The target is E0L93_07075, a small UPF0235 family protein from Rubrobacteraceae. Its site centres on β-strands that expose several arginines among acidic and nonpolar side chains.

Target sequence: MIEEGDGVRINLRVSPGAKRTEVKGLYGGDALKLSVAAPPVGGRANDEIRRFLARSAGVPVSRVEIVRGGSGRSKQVAIRGIGARAVREALGP

The binder is an antibody Fv that starts as: VH: QVQLVQSGAEVKKPGASVKVSCKASGYTFTFSYTHWVRQAPGQGLEWMGTILHDDGETNYAQKFQGRVSMTRDTSTSTVYMELSSLRYEDTAVYYCAREGQYKASGLIFTLLGGLYYWGQGTLVTVSS VL: QSVLTQPASVSGSPGQSITISCTGTSSDVGGYKYVSWYQQHPGKAPKLMIYENSRRSSGVSSRFSGSKSGNTASLTISGLQAEDEADYYCFSVDSNDIGVFGGGTKLTVL

Structure prediction before any mutation:
Amino acid sequence: MIEEGDGVRINLRVSPGAKRTEVKGLYGGDALKLSVAAPPVGGRANDEIRRFLARSAGVPVSRVEIVRGGSGRSKQVAIRGIGARAVREALGP
Amino acid sequence: QVQLVQSGAEVKKPGASVKVSCKASGYTFTFSYTHWVRQAPGQGLEWMGTILHDDGETNYAQKFQGRVSMTRDTSTSTVYMELSSLRYEDTAVYYCAREGQYKASGLIFTLLGGLYYWGQGTLVTVSS
Amino acid sequence: QSVLTQPASVSGSPGQSITISCTGTSSDVGGYKYVSWYQQHPGKAPKLMIYENSRRSSGVSSRFSGSKSGNTASLTISGLQAEDEADYYCFSVDSNDIGVFGGGTKLTVL
Repeated sequence: MIEEGDGVRINLRVSPGAKRTEVKGLYGGDALKLSVAAPPVGGRANDEIRRFLARSAGVPVSRVEIVRGGSGRSKQVAIRGIGARAVREALGP
Repeated sequence: QVQLVQSGAEVKKPGASVKVSCKASGYTFTFSYTHWVRQAPGQGLEWMGTILHDDGETNYAQKFQGRVSMTRDTSTSTVYMELSSLRYEDTAVYYCAREGQYKASGLIFTLLGGLYYWGQGTLVTVSS
Repeated sequence: QSVLTQPASVSGSPGQSITISCTGTSSDVGGYKYVSWYQQHPGKAPKLMIYENSRRSSGVSSRFSGSKSGNTASLTISGLQAEDEADYYCFSVDSNDIGVFGGGTKLTVL
């Protein structure tokens, strides 16, 4: 997780189709592992990821953007309007 | 410290295929994107596609859909780009490039779209 | 398929500042998208100058700076020098990992 401008970027490894959306730890030493309560179709997993992160960070969904890996399981997401410490506390491993 | 070494120049006939290799030496291949970029003589840079080394996921420019295939071999730190049904206009220098990395808070991150490492280029000439 | 719009050429005299524009859409340049800039001298591979809109690559002179406003990214070179004469390209990767280069700008130092 790194701080960029007025926000942070988070590397994610996602497992869609789970019962709950939740952080499951680290993947590969540089990504958060996230189970996603949405099917891997029609952008639904991406929408759930954005909603989860927005809720966790306390920002509007419009401040959460998937910047890499939109169609894949390895994603990077930007969250504006929040610092790295606050996001780390909210999402921790 | 990462060096990208590409396979040598090739001369091909129209309709053939070419497979260019790009071997990374010196360092890590995890969770980074390798891009393929070509440049026809006297022309600009043209993005062809990318491959994520971690899981082999690929994304190709629409122009090359159906003609390009990118693969990787994690055991040799090598990526490959294969272009089929070659035409005269495919004559170009083909580059592999990788996003740079940096450390922050004890973790290694990649530069988003920042292609810091470039191979030396591979000239592919398509002629009859 | 798409190409970011750059001027075909720009020129300046030694010591001047020049700016090269790179215009796209909200899908490739605007919003949270990240633009990088490359310098290419004849016969050489491109060299990364600016990444993530405004960050200078390692070893790049502070005379080079990048910025972005709306759907337009800009590369500014201050204190123009003869060795800055080269081709310059902008580049962006969208959220689905689709990349696009600008058409390139030839910088001439007069």

All structures and outcomes here are computed rather than measured, and real binding may differ. Binder residues carry H: or L: for the heavy or light chain and are numbered sequentially along each; target residues have no prefix. The parent sequence is the best design so far.

In the starting model, H:Asp55 pairs with Arg13, L:Glu52 with Arg9, and both H:Glu99 and L:Asp97 with Arg68. CDR-H3 rests against the target's N-terminus and Arg9.

If H:N59G and L:Y34V are introduced, binding is predicted to weaken. H:Asn59 only grazes Ser71, whereas L:Tyr34 lies against Arg9 and Val67. Valine may be too short to replace the ring, but the variant has no reliable pose to confirm this.

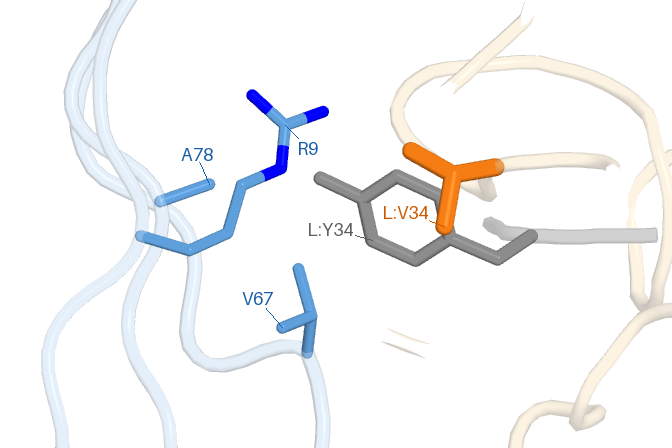
L:Y34V near Arg9, Val67 and Ala78, with the old side chain gray, the new one orange and target residues blue. Only one of the repeated predictions is pictured each time, with dashes for its possible hydrogen bonds; a bond that most other predictions lack is treated as absent in the text.

If H:Y102W is engineered in, the target is expected to find the binder a looser partner. The CDR-H3 tyrosine packs against Ile2. The larger indole may fit poorly there, though its placement is uncertain.

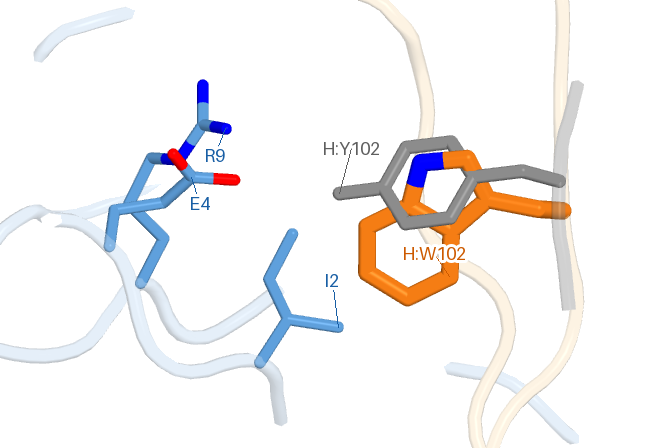
H:Y102W laid onto the earlier pose, near Ile2, Glu4 and Arg9.

L:E52K is predicted to make the binder less potent than the parent sequence. The glutamate sits near Glu4 but forms a salt bridge with Arg9. No dependable pose emerges; repulsion between lysine and Arg9 plausibly outweighs any attraction to Glu4.

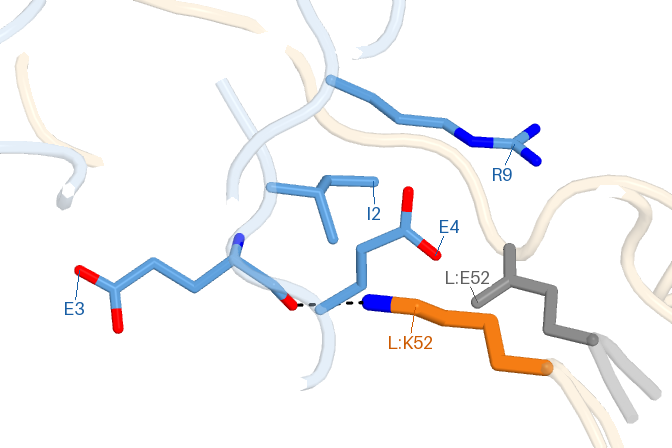
L:E52K near Glu3, Glu4 and Arg9.

In silico, the affinity of the H:D55E, H:F109L variant declines. The mutations lengthen the acid paired with Arg13 and remove the ring against Met1 and Ile2. With the pose unresolved, either could be responsible.

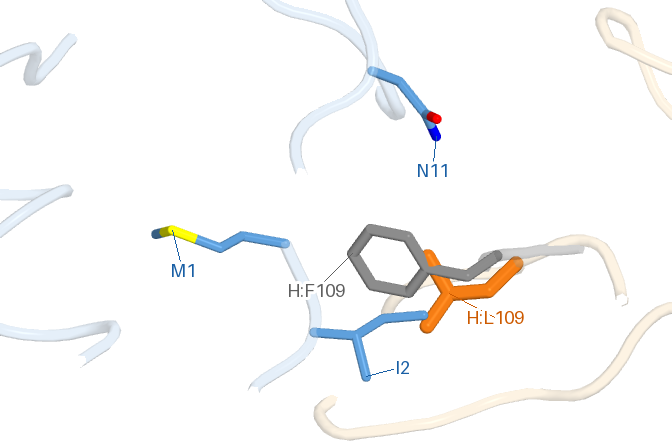
H:F109L near Met1, Ile2 and Asn11.

With L:Y32F, L:E52D and L:D97L introduced, predicted affinity falls. In the parent sequence, L:Tyr32 hydrogen-bonds to Arg80 and the Ser62 backbone, while the acids pair with Arg9 and Arg68. Removing the hydroxyl, shortening one acid and losing the other probably erodes these polar contacts, although the variant cannot be placed reliably.

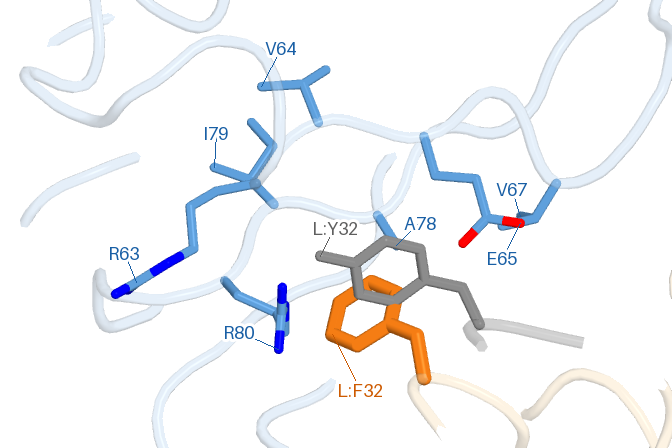
L:Y32F near Glu65, Val67 and Arg80.

If H:D55E, H:L112A and L:D97N are introduced, binding is expected to weaken. Alanine offers little of the leucine surface that meets Arg9 and Gln76, asparagine cannot form the Arg68 salt bridge, and the partner of Arg13 lengthens. The pose is too uncertain to separate these effects.

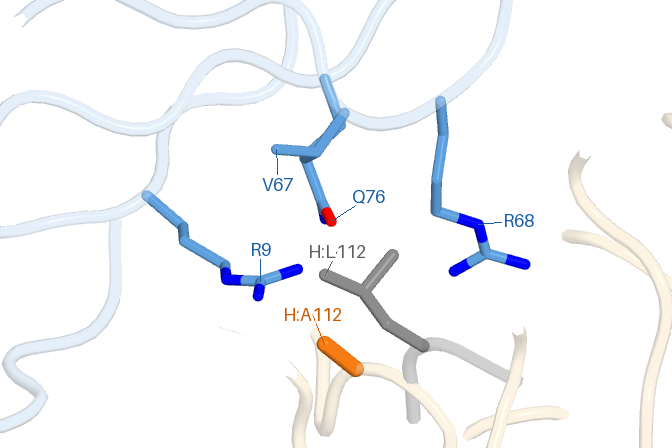
H:L112A near Arg9, Val67, Arg68 and Gln76.

Engineering in H:L107Y and H:L112D gives the target a looser predicted partner. H:Leu107 only brushes Met1 and Gly29, while H:Leu112 packs against Arg9 and Gln76. A carboxylate may be a poor substitute for that packing even beside an arginine, but no clear pose supports an explanation.

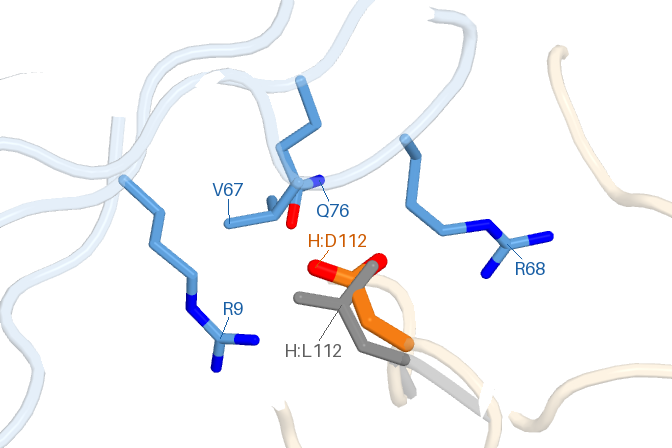
H:L112D laid onto the earlier pose, near Arg9 and Gln76.

H:L107W is predicted to render the binder more potent. Where leucine makes only glancing contact, tryptophan packs against Leu26 and Asp30, suggesting that its broad ring reaches surface that leucine cannot. This variant replaces the starting design as the parent sequence.

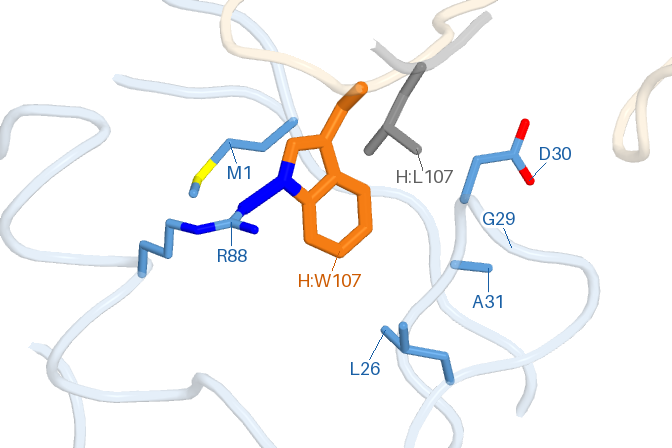
H:L107W near Met1, Leu26, Gly29 and Asp30.

In silico, the affinity of the H:Y102L, L:Y34R variant is on par with the parent sequence. CDR-H3 releases contacts with Met1 and Ile2, and L:Arg34 sits near the like-charged Arg9, where tyrosine engaged Glu4 and Val67. Meanwhile H:Trp107 leaves Asp30, reaches Val87 and Leu91, and forms a backbone hydrogen bond with Asn11, perhaps offsetting those costs. Neither mutation is kept.

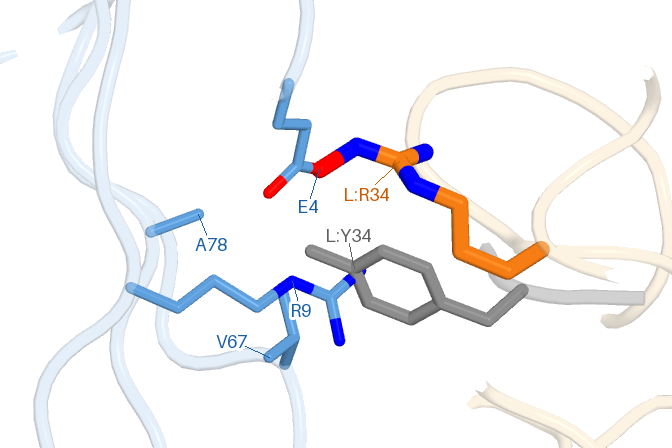
L:Y34R near Glu4, Arg9 and Val67.

With H:D54Q, H:Y102D and H:F109Q introduced, computed affinity rises. The pose shifts, and the aromatic contacts with Met1 and Ile2 disappear. H:Asp102 has no stable partner, but H:Gln109 lies against Arg9 and bonds to it backbone to backbone, as adjacent strands do. H:Gln54 trades an Arg13 salt bridge for packing against Tyr27, and the CDR-H1 backbone gains hydrogen bonds to Asp30. The new backbone bonds may explain the gain, though no mutation is isolated. All three carry forward.

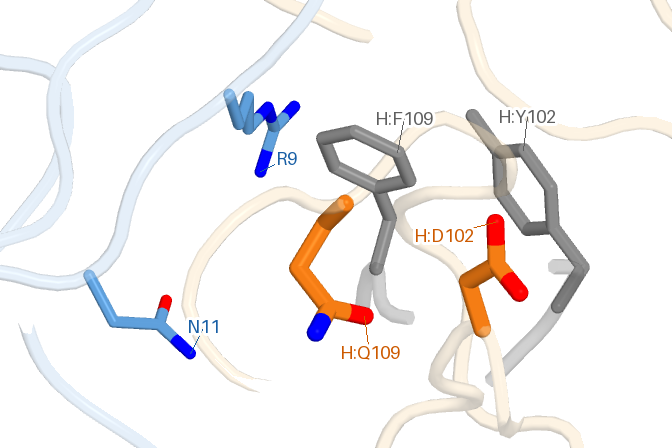
H:F109Q and H:Y102D near Arg9 and Asn11, with the old binder laid onto the new pose.

H:L52S, H:Q54D and L:R55K are predicted to make the binder much less potent. H:Asp54 regains the Arg13 salt bridge and hydrogen-bonds to Tyr27 and Ser74, while the other two positions make little contact before or after. The bonds from H:Phe31 to Asp30 and H:Asp55 to Ser74 are lost, but the contacts do not explain so large a drop.

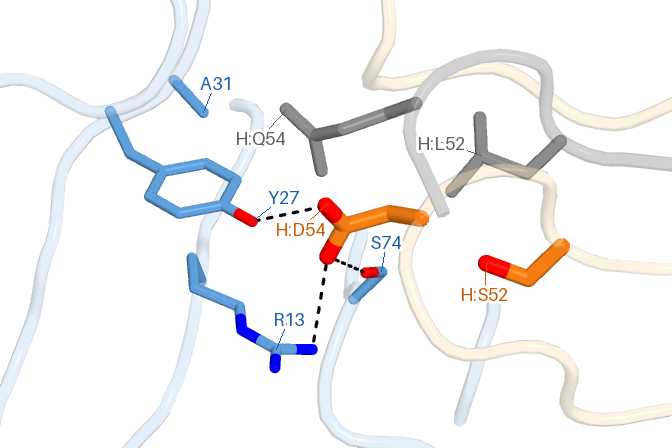
H:Q54D and H:L52S near Arg13, Tyr27 and Ser74.

In silico, the H:Q54D, H:G114A, L:D97N variant loses affinity. H:Asp54 again pairs with Arg13, and H:Ala114, like the glycine, makes no lasting contact. L:Asn97 hydrogen-bonds to Arg68 in place of the Gly69 backbone. The cause is unclear, but an added salt bridge evidently does not guarantee a better design.

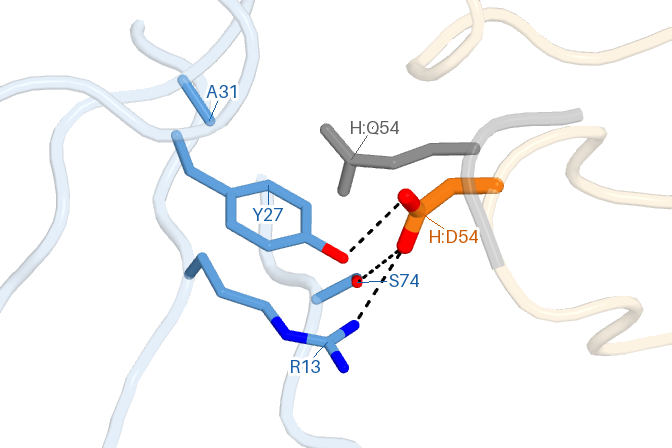
H:Q54D near Arg13, Tyr27 and Ser74.

With H:F29Y and H:I108V introduced, modelled affinity rises. H:Tyr29 settles against Asp30, which phenylalanine scarcely reaches. The smaller H:Val108 keeps Val8, Ala84 and Arg88 but releases Val87, and L:Tyr34 gains Ala78. Closer CDR-H1 packing or an easier CDR-H3 fit could account for the result. Both mutations join the parent sequence.

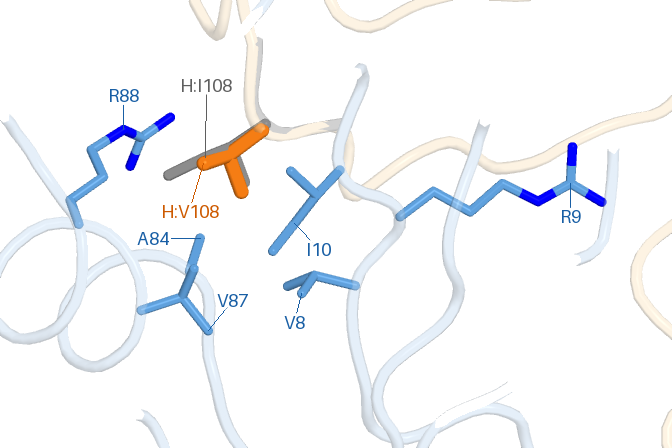
H:I108V near Val8, Ala84, Val87 and Arg88.

If H:F31I and L:Y34F are introduced, binding is predicted to weaken sharply. H:Phe31 spans Asn11, Asp30, Ala31 and Ser74, of which isoleucine retains only Ala31. Without its hydroxyl, L:Phe34 no longer holds Arg9, Val67 or Ala78. Both chains lose packing, and either loss may dominate.

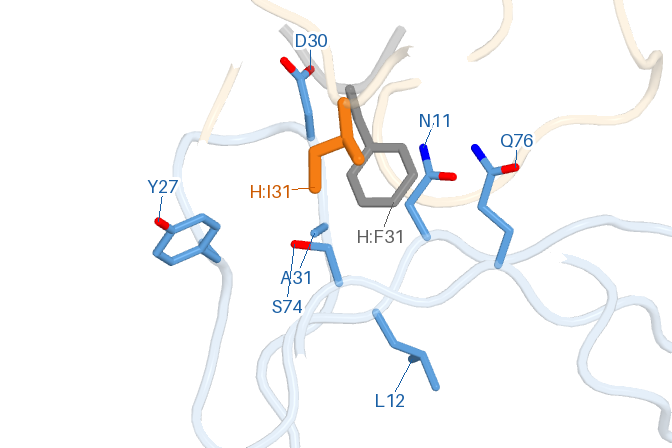
H:F31I near Asn11, Asp30, Ala31 and Ser74.

If H:W107F and L:D97Y are engineered in, the target is expected to find the binder a far looser partner. H:Trp107 now occupies a largely hydrophobic pocket formed by Ile10, Leu26, Ala31, Leu32, Val87, Arg88, Leu91 and Gly92. Phenylalanine keeps the Asn11 backbone bond but misses Val87. L:Tyr97 packs against Val67, Arg68 and Gly70 but forfeits the Gly69 hydrogen bond. An underfilled pocket and that lost bond are both plausible causes.

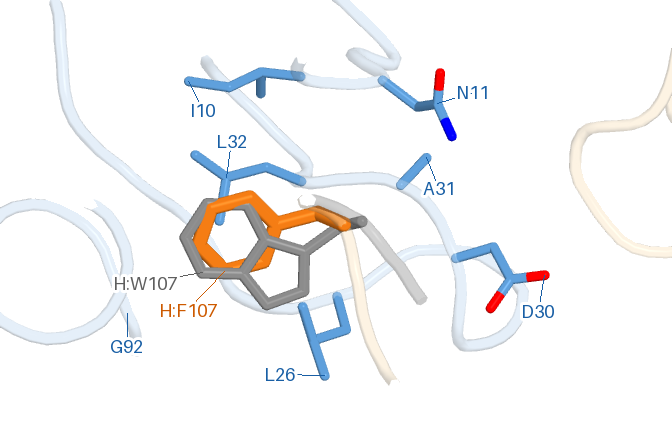
H:W107F near Ile10, Asn11, Leu26 and Leu32.

L:S57P is predicted to leave the binder about equally potent. Neither serine nor proline maintains contact with the target, which fits the neutral result. The parent sequence keeps serine.

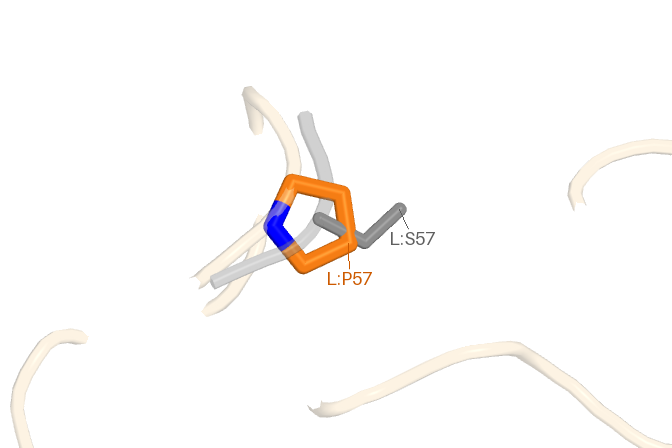
L:S57P, with no target residue close enough to draw.

In silico, the affinity of the H:L112I, L:Y32F variant declines steeply. H:Ile112 keeps Arg9 but exchanges Val8 for Val67 and Gln76, while L:Phe32 keeps Glu65 and adds Arg80. The pose shifts, and H:Trp107 loses Leu26, Ala31 and its Asn11 backbone bond. Isoleucine's branching near the backbone may unseat CDR-H3, although the missing tyrosine hydroxyl could also matter.

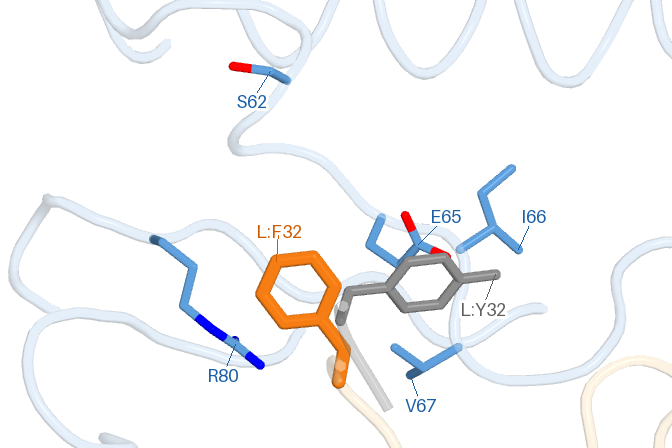
L:Y32F near Ser62, Glu65 and Arg80.

With H:Y29N and L:V93I introduced, predicted affinity rises. H:Asn29 still lies against Asp30, and L:Ile93 against Arg68. A small amide may suit the acidic neighbour, and isoleucine may cover more of the arginine, but the unchanged partners leave the cause open. Both mutations are kept.

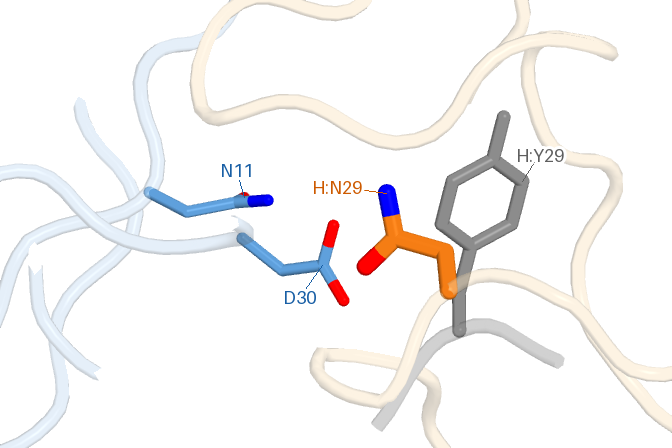
H:Y29N near Asn11 and Asp30.

This variant is the best overall, with predicted binding far better than at the start. It carries H:F29N, H:D54Q, H:Y102D, H:L107W, H:I108V, H:F109Q and L:V93I.

Final sequence: VH: QVQLVQSGAEVKKPGASVKVSCKASGYTNTFSYTHWVRQAPGQGLEWMGTILHQDGETNYAQKFQGRVSMTRDTSTSTVYMELSSLRYEDTAVYYCAREGQDKASGWVQTLLGGLYYWGQGTLVTVSS VL: QSVLTQPASVSGSPGQSITISCTGTSSDVGGYKYVSWYQQHPGKAPKLMIYENSRRSSGVSSRFSGSKSGNTASLTISGLQAEDEADYYCFSIDSNDIGVFGGGTKLTVL

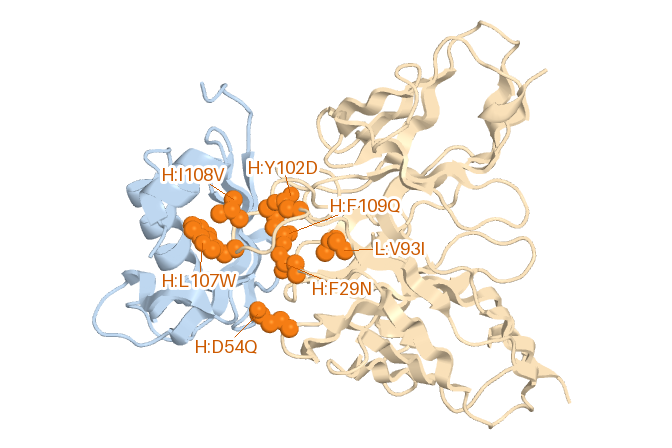
The final complex, with the target pale blue, the binder pale orange and side chains that differ from the start as orange spheres.

The predictions favor a CDR-H3 that fills the hydrophobic pocket between the target's strands and C-terminal helix while pairing with the backbone of Arg9 and Asn11. The large aromatic H:Trp107 has the clearest support, since it helps as a single mutation. Beside it sit the compact, nonpolar H:Val108, the backbone-bonded H:Gln109 and H:Leu112 against Arg9.

Around that anchor, the favored design has aromatic H:Phe31, neutral H:Gln54 against Tyr27, and tyrosines at L:32 and L:34. Acids at H:55 and H:99 pair with Arg13 and Arg68, while H:Tyr33, L:Ile93 and L:Asp97 surround Arg68, the aspartate also bonding to Gly69.

The predictions disfavor lysine at L:52 and tryptophan at H:102, each tested alone on the starting design. With less certainty, because the mutations come in combinations, they also disfavor shrinking H:Trp107 or H:Phe31, replacing H:Leu112 or L:Asp97, restoring H:Asp54, and turning L:Tyr32 or L:Tyr34 into phenylalanine.